# Fitting a minibinder to a LuxR family regulator

How can a small protein cover a surface on which greasy, polar and charged side chains lie side by side? That is the problem posed by this site on a LuxR family transcriptional regulator from Synergistota, where a loop leads into a helix bearing all of these chemistries.

Target sequence: MIRLFIADDHELFREGLKSLLNGEEDIEIAGTASDGAEAVEAVRKILPDVVLMDVTMPNMNGISATGAICAEHPEICVLVLSMHNDRRFIAEALKAGARGYILKESSPETMLEAVRTVSRGDIYLSSKACNVLVEDYLRLLLNESVKSDSPLSEREIEVLRLLVKGRTGKQIADTLCISKNTVDTHRRRIMDKLGCNSTAELTKYAIREGFLALD

Starting binder, a helical protein of 69 residues: SREDELSRRLFRELMDIMRRARNQKELIRRLIEAMENFLREHPGEISEEIKEFHRRMIEEVREELRKLQ

Backbone model:
């Protein structure tokens, strides 16, 4: 039995879902809410399996409510409903923790399929939503490759190993037969690529990833 | 629908490639291969709109591969 919570401020939509679900033996409505803040509070008490979350609601939008629910209860599957297939809403919904994204004008069959899909732990997206996300991710990866290298180069790995062994910039430069300015450039590139802002963070990364034995 | 199911499978495959690829040339080659196989294996199950999207993405990714050679 899938326990479904409905967060939507349109009474006719909620009544339509209730009518649809009367014919389904595997789904029951555990509760409803008409705004995002109310939904978060009610979900916290009810602990449904799936939440149908309208994007546009008063007081707290559905994406913010999704983030709050998923941060506190990652086992609850949120399926976001939207009036439009807007690229920003799809990406933001998934970033907030949603397990699916569908249009409110979707057929009853699509709605039921989506609820059942996310209840099993799968992501539910239409072909067009999938394509939008693929295009966005691909363009990000290609643009990032042009502006910033992705994995560390062999020279950067050599510099990283010497840094975490405690070598100074001068010692690294002497060991690798390069200038200190070049070492500093490699250090900056390594920090940018790894998202590190200090040598301490860099050392933690190197230990975690196995670049340095603690002995 | 069948088209949506197939598109979700490809999406998961492409995301997996993006997470596991070790370098840009490998990434690009594996993305092209996955999309080409998708088009070849499901010709009657995919709308022309979805086919054209993937053909366009393949060509864009091939152009990037040429720049790396």
């Amino acid at each position: 039995m899938i326990r479904l919570f409905i967060a939507d401020d349109h009474e006719l939509f909620r009544e339509g879902l209730k009518s649809l679900l009367n014919g389904e033996e595997d789904i029951e409505i555990a509760g409803t809410a008409s705004d995002g803040a109310e939904a978060v509070e009610a979900v916290r008490k009810i602990l449904p399996d799936v939440v149908l979350m309208d994007v546009t609601m008063p007081n707290m939008n559905g994406i913010s409510a999704t983030g709050a629910i998923c941060a506190e209860h990652p086992e609850i599957c949120v399926l976001v409903l939207s009036m439009h297939n807007d690229r920003r809403f799809i990406a933001e919904a998934l970033k907030a923790g949603a397990r699916g994204y569908i249009l409110k004008e979707s057929s009853p069959e699509t709605m039921l399929e989506a609820v059942r899909t996310v209840s099993r732990g799968d992501i539910y997206l239409s072909s067009k939503a999938c394509n939008v996300l693929v295009e966005d991710y691909l363009r990000l990866l290609l643009n990032e490759s042009v502006k910033s290298d992705s994995p560390l180069s062999e020279r950067e790995i050599e510099v990283l190993r010497l840094l975490v062994k405690g070598r100074t910039g001068k010692q690294i430069a002497d060991t690798l037969c390069i200038s200190k300015n070049t070492v500093d450039t490699h250090r900056r590139r390594i920090m940018d690529k790894l998202g590190c802002n200090s040598t301490a963070e860099l050392t933690k990364y190197a230990i975690r990833e196995g670049f340095l034995a603690l002995d | 629908s069948r088209e949506d199911e197939l598109s979700r499978r490809l999406f998961r495959e492409l995301m997996d490639i993006m997470r596991r690829a070790r370098n840009q040339k490998e990434l690009i080659r594996r993305l092209i291969e996955a999309m080409e196989n998708f088009l070849r294996e499901h010709p009657g199950e995919i709308s022309e709109e979805i086919k054209e999207f993937h053909r366009r993405m393949i060509e864009e990714v091939r152009e990037e591969l040429r720049k790396l050679q």

All structures and outcomes here are computed predictions, plausible but untested by experiment. Every mutation is in the binder and is made on the current lead, the best design so far.

## 1. R22→K

May we ask whether R22→K is bad news for predicted binding? It is neither good nor bad. Neither arginine nor lysine keeps a steady contact with the target from this binder loop, and the positive charge is preserved. The starting design remains the current lead.

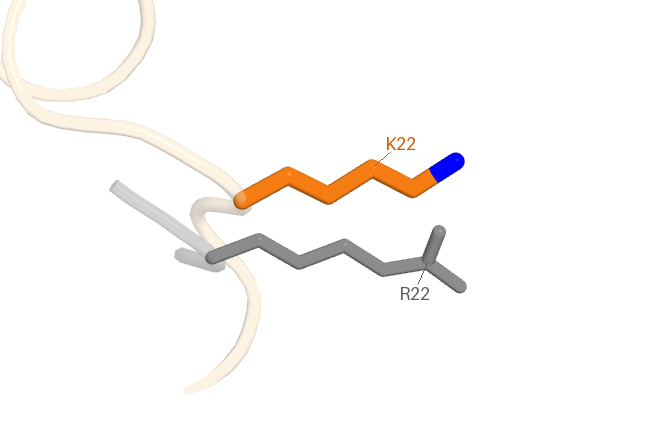
R22→K, with the old side chain gray and the new one orange; target residues, blue in close-ups, are too distant to appear here. These views use one predicted model apiece and draw its polar contacts as dashes; the text counts only contacts that most of the models share.

## 2. R8→M

Does R8→M show enhanced predicted affinity over the current lead? Yes, enhanced, and the mutation is carried forward.

In the binder's first helix, arginine forms a salt bridge with target E113, rests against Y124 and L125, and hydrogen bonds to the L125 backbone. Methionine gives up the polar links and lies against target Y124, L125 and C130. Elsewhere, binder D4 gains packing and a hydrogen bond with target Y124, and binder E60 pairs with target R139. A flexible nonpolar chain probably suits this patch because it avoids the cost of stripping water from a charge.

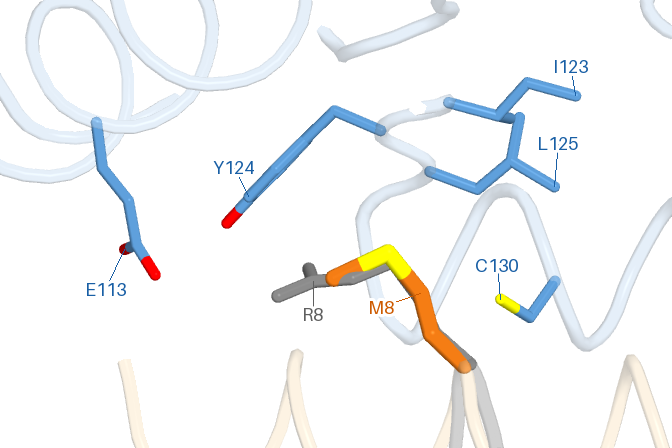
R8→M beside target E113, I123, Y124, L125 and C130.

## 3. M15→F

True or false: M15→F is predicted to outperform the current lead in binding. False, it would underperform. Both side chains reach from the first helix to target Y137, but the variant loses the hydrogen bond from binder E3 to target S127. The rigid ring finds no new partner and may nudge the helix out of position.

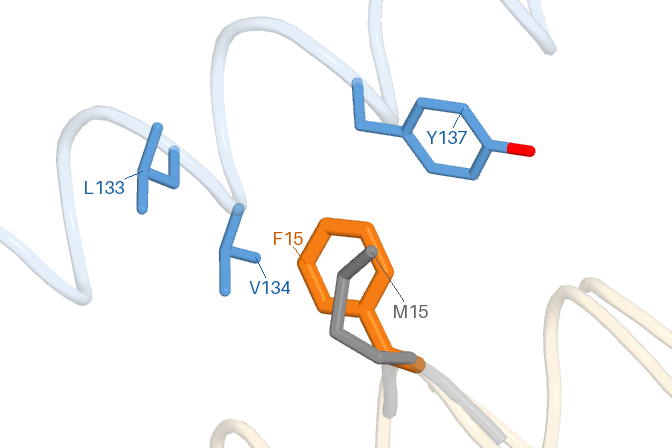
M15→F beside target L133, V134 and Y137.

## 4. S7→V

What is the expected affinity change for S7→V? A large decrease. Serine, in the first helix, sits against target S127 and C130, whereas the valine design cannot be placed reliably on the target. Valine branches right next to the backbone, which may crowd a close approach between the proteins.

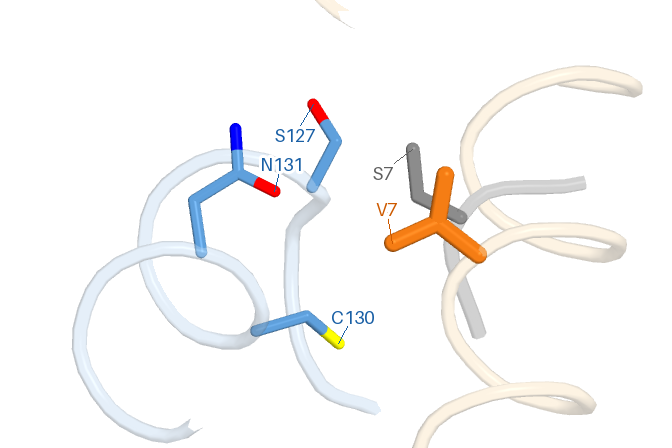
S7→V with target S127, C130 and N131.

## 5. M57→Q

How does M57→Q stack up against the current lead on predicted binding? Behind it. Like methionine, glutamine in the third helix touches target E135 and L138. However, the salt bridges from binder R56 to target E135 and binder E60 to target R139 disappear, as does a like-charge approach between R56 and R139. The polar amide is probably a poorer neighbor for leucine and may unsettle the nearby charges.

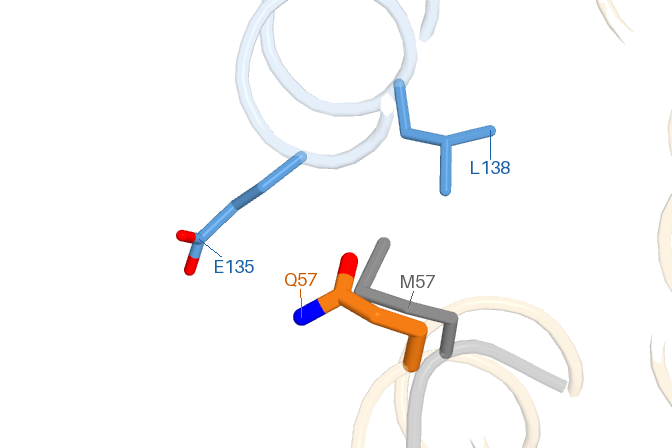
M57→Q with target E135 and L138.

## 6. M57→Y

Is M57→Y bad news for modelled binding? Yes, very bad news. Methionine's fit against target E135 and L138 gives way to an uncertain binding arrangement. Taken with glutamine, the bulky tyrosine suggests that this position prefers a side chain that is both nonpolar and pliable.

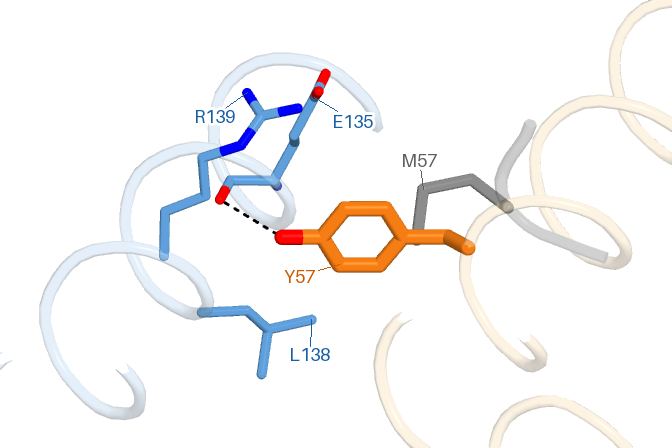
M57→Y near target E135, L138 and R139.

## 7. Q24→F

Does Q24→F enhance computed affinity over the current lead? No, it is greatly diminished. Glutamine, in the second helix, touches target S145 and hydrogen bonds to it. With phenylalanine, no dependable complex emerges. The lost bond or the added ring could be responsible, and this design alone cannot separate them.

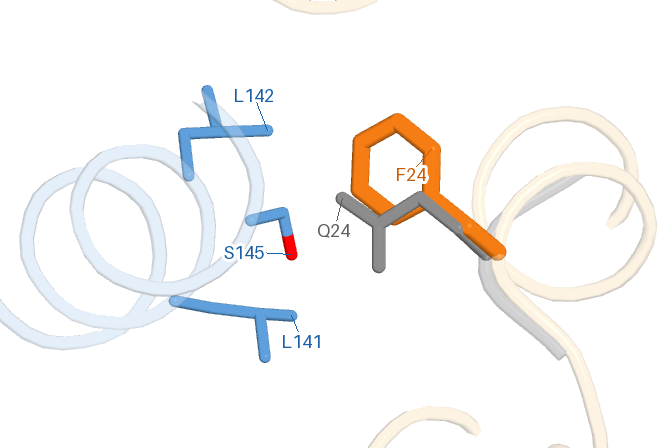
Q24→F, with the variant laid onto the earlier design's pose, near target L141, L142 and S145.

## 8. Q24→M

True or false: Q24→M would beat the current lead in predicted binding. False, the two would roughly tie, so glutamine stays. Methionine loses the hydrogen bond to target S145 and only grazes L141, L142 and S145, while binder S7 loses contact with target C130. The bond thus looks dispensable, which points to bulk or rigidity as phenylalanine's problem.

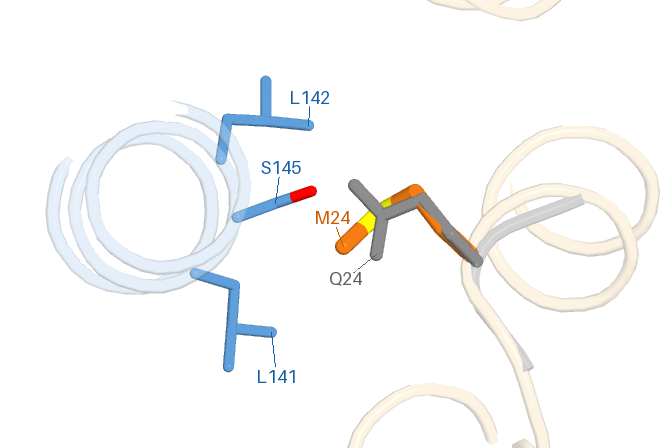
Q24→M, with the old binder laid onto the new pose, near target L141, L142 and S145.

## 9. D4→K

What change in affinity is expected from D4→K? A steep decrease. Early in the first helix, aspartate nestles against target Y124 and S126 and hydrogen bonds to Y124 and the S127 backbone. The lysine design has no well-defined placement. Longer and oppositely charged, lysine cannot accept hydrogen bonds as a carboxylate does, so it probably removes an anchor.

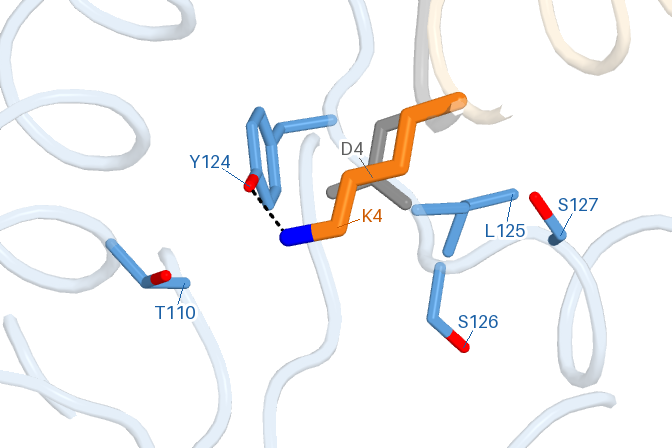
D4→K among target T110, Y124, L125, S126 and S127.

## 10. M8→E

Where does M8→E stand against the current lead on modelled binding? Far behind it. Methionine covers target Y124, L125 and C130, while glutamate leaves the binder's position in doubt. Burying a negative charge on this largely nonpolar patch is likely costly, and target E113, arginine's former partner, may repel it.

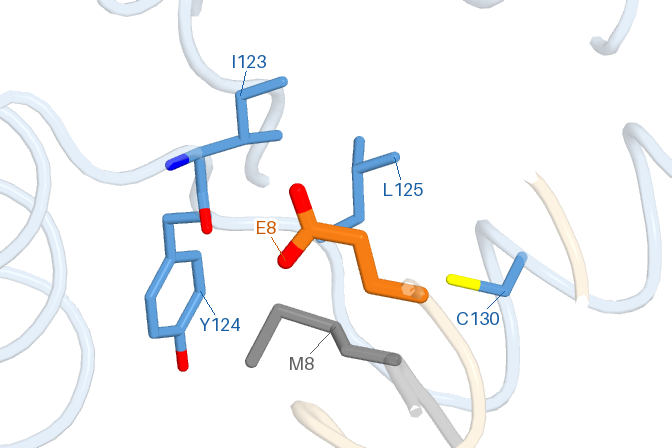
M8→E beside target I123, Y124, L125 and C130.

## 11. M15→V

Might M15→V be bad news for predicted binding? Yes, it is. The shorter valine loses methionine's steady contact with target Y137. Binder F11 now touches that tyrosine, but binder E3 loses its hydrogen bond to target S127. With phenylalanine also behind, position 15 appears to need both reach and flexibility.

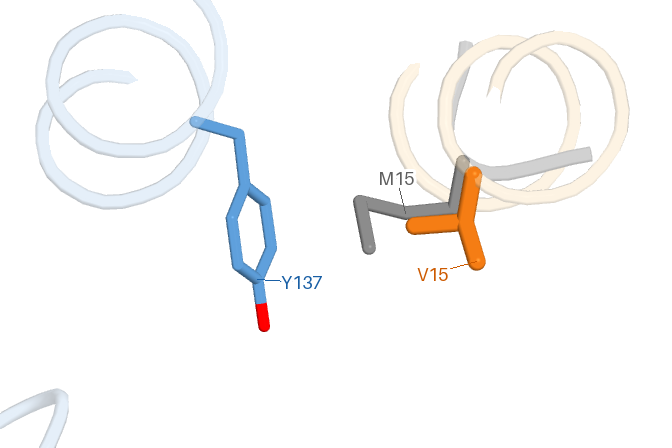
M15→V with target Y137.

## 12. L14→Y

Does L14→Y show higher modelled affinity than the current lead? No, lower. Leucine in the first helix meets target V134, a natural pairing of hydrocarbon side chains. Tyrosine may be too large or too polar here, although its complex is too uncertain to show which.

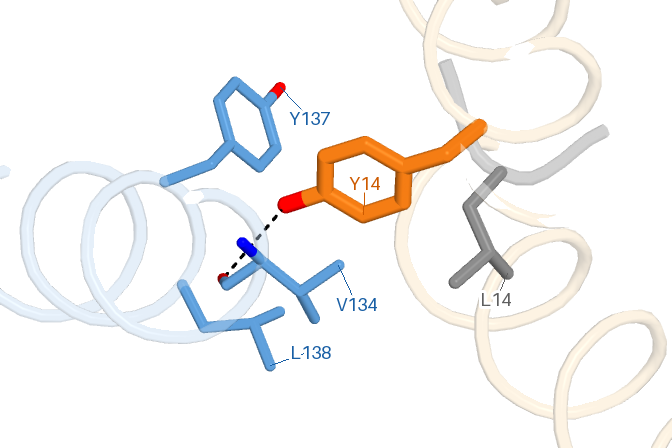
L14→Y near target V134, Y137 and L138.

## 13. M18→P

True or false: M18→P is expected to bind better than the current lead. True, and it becomes the new lead, retaining R8→M.

Methionine, late in the first helix, touches target Y137; proline touches both Y137 and L141. The backbones of binder L14 and M15 gain hydrogen bonds to target Y137, and binder M35 meets target L138, although binder F11 leaves target C130. Proline often disrupts helices because it lacks a backbone NH. Here, that may free carbonyls in the preceding turn to accept a bond from the tyrosine hydroxyl.

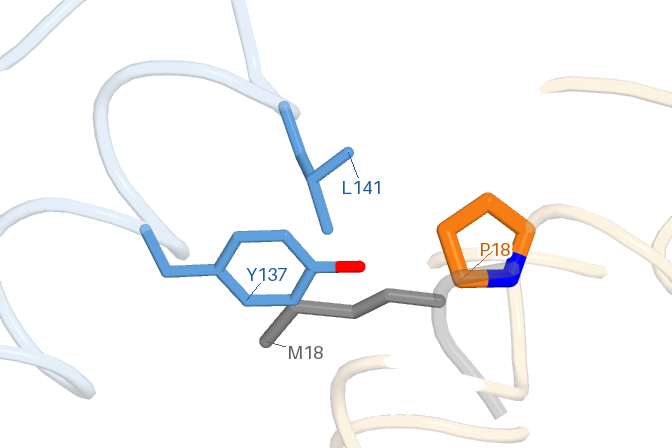
M18→P beside target Y137 and L141.

## 14. P18→V

What is the expected effect of P18→V on affinity? A large decrease. Valine still contacts target Y137 and L141, but the backbone hydrogen bonds from binder L14 and M15 to Y137 vanish. Like methionine, valine has a backbone NH, supporting the inference that proline helps through its effect on the backbone more than through packing.

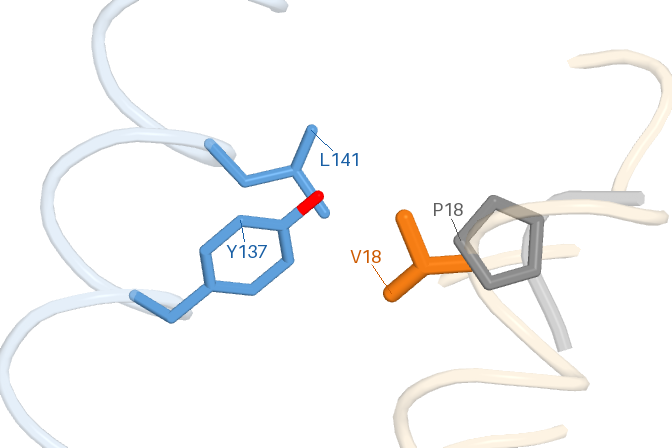
P18→V, with the old binder laid onto the new pose, beside target Y137 and L141.

## 15. S7→M

How does S7→M compare with the current lead on computed binding? It falls behind. Methionine keeps serine's contacts with target S127 and C130 and adds N131, but binder F53 loses touch with target V134. Space seems limited here: a flexible chain may bend aside more readily than valine, yet still disturb its neighbors.

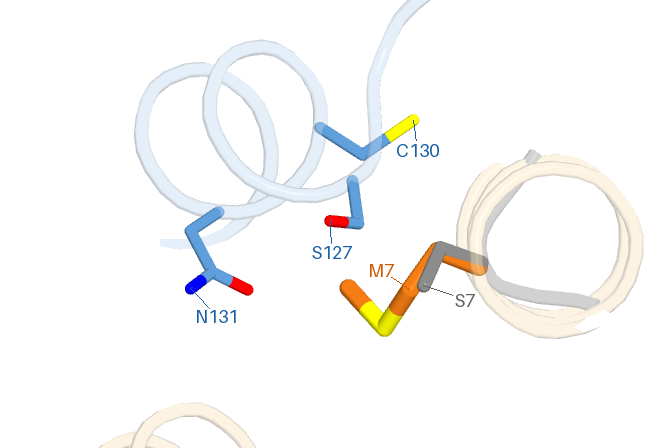
S7→M with target S127, C130 and N131.

## 16. I50→N

May we ask if I50→N is bad news for predicted binding? No, it is good news, and the mutation joins the current lead.

Isoleucine in the third helix leans on target S127. Asparagine instead hydrogen bonds to target N131, while binder E3 loses its hydrogen bond to target S127. An amide can both donate and accept hydrogen bonds, so it probably matches this polar stretch better than a hydrocarbon does.

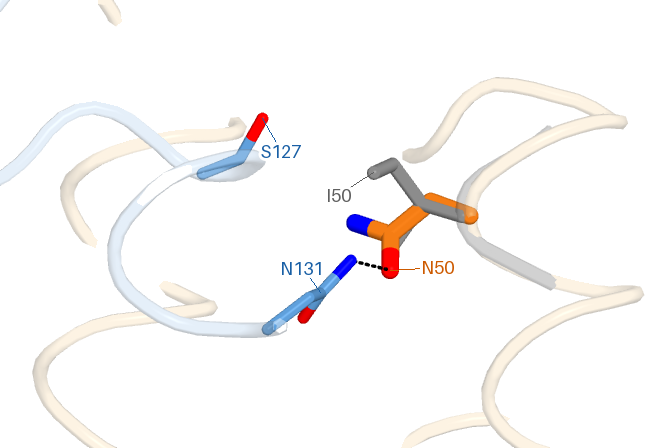
I50→N, with the old binder laid onto the new pose, near target S127 and N131.

## 17. M8→N

Is predicted affinity enhanced over the current lead by M8→N? No, it is sharply diminished. Asparagine keeps contact with target L125 and C130 and adds a hydrogen bond to the L125 backbone, but loses methionine's packing against Y124. The new bond apparently cannot repay the lost nonpolar coverage.

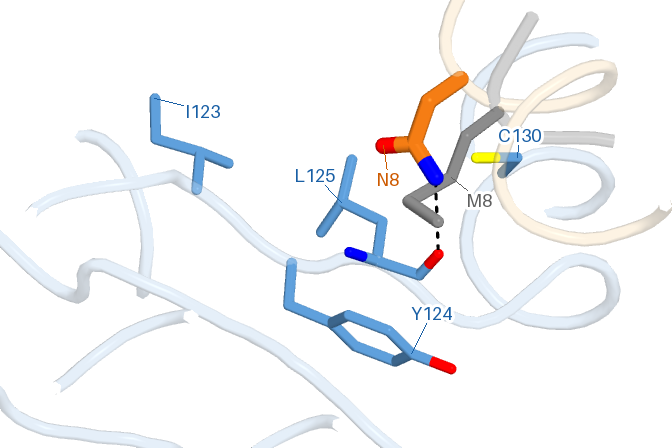
M8→N beside target I123, Y124, L125 and C130.

## 18. M8→W

True or false: M8→W would outperform the current lead in modelled binding. False, it would underperform. Tryptophan retains target L125 and C130 but trades Y124 for I123. Target Y124 also loses packing with binder D4 and a hydrogen bond to the binder S1 backbone, and the bond from binder L14 to target Y137 goes too. Nonpolar character alone seems insufficient, since the broad ring may shift the first helix.

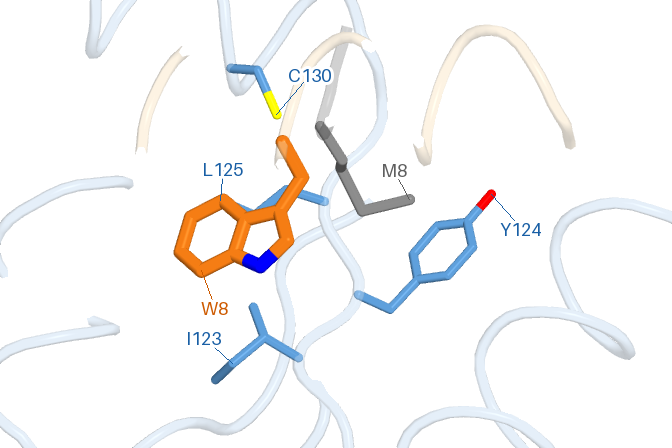
M8→W beside target I123, Y124, L125 and C130.

## What this target wants from a binder

The best design overall is design 16, carrying R8→M + M18→P + I50→N. It is predicted to bind far better than the starting design, with a confidently modelled interface.

Final sequence: SREDELSMRLFRELMDIPRRARNQKELIRRLIEAMENFLREHPGEISEENKEFHRRMIEEVREELRKLQ

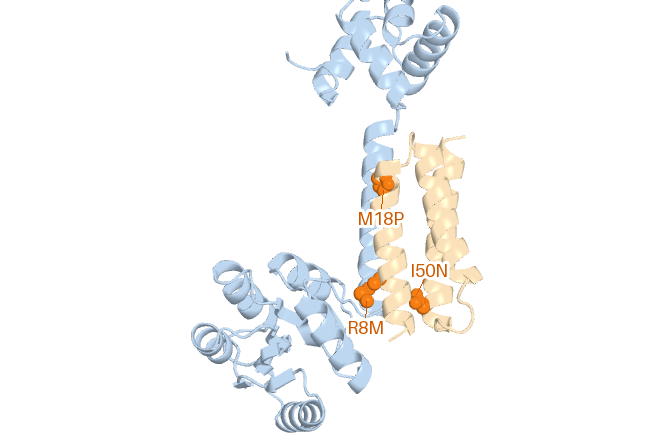
The whole final complex, with the target pale blue, the binder pale orange and side chains that differ from the start as orange spheres.

Around the target's loop, the predictions favor a hydrogen-bonding aspartate at binder position 4, a small serine at 7 and a flexible, nonpolar methionine at 8. Along the target's helix, they favor binder L14 against target V134, binder M15 against target Y137, and proline at 18, which appears to open the binder's backbone to that tyrosine. Binder F11, I28, L31, M35 and F53 add nonpolar contacts, though none is varied here.

In the binder's third helix, the predictions favor a polar asparagine at 50 facing target N131 and methionine at 57 against target L138, flanked by salt bridges from binder R56 and E60 to target E135 and R139. Binder position 22 tolerates lysine, and 24 tolerates methionine.

The predictions argue against charged or short polar residues at binder position 8, a reversed charge at 4, added bulk at 7, valine at 15 or 18, and glutamine at 57. Every aromatic replacement tried, at 8, 14, 15, 24 and 57, also lowers predicted binding, so a side chain matched to the local shape and polarity is a better bet than one that is simply larger.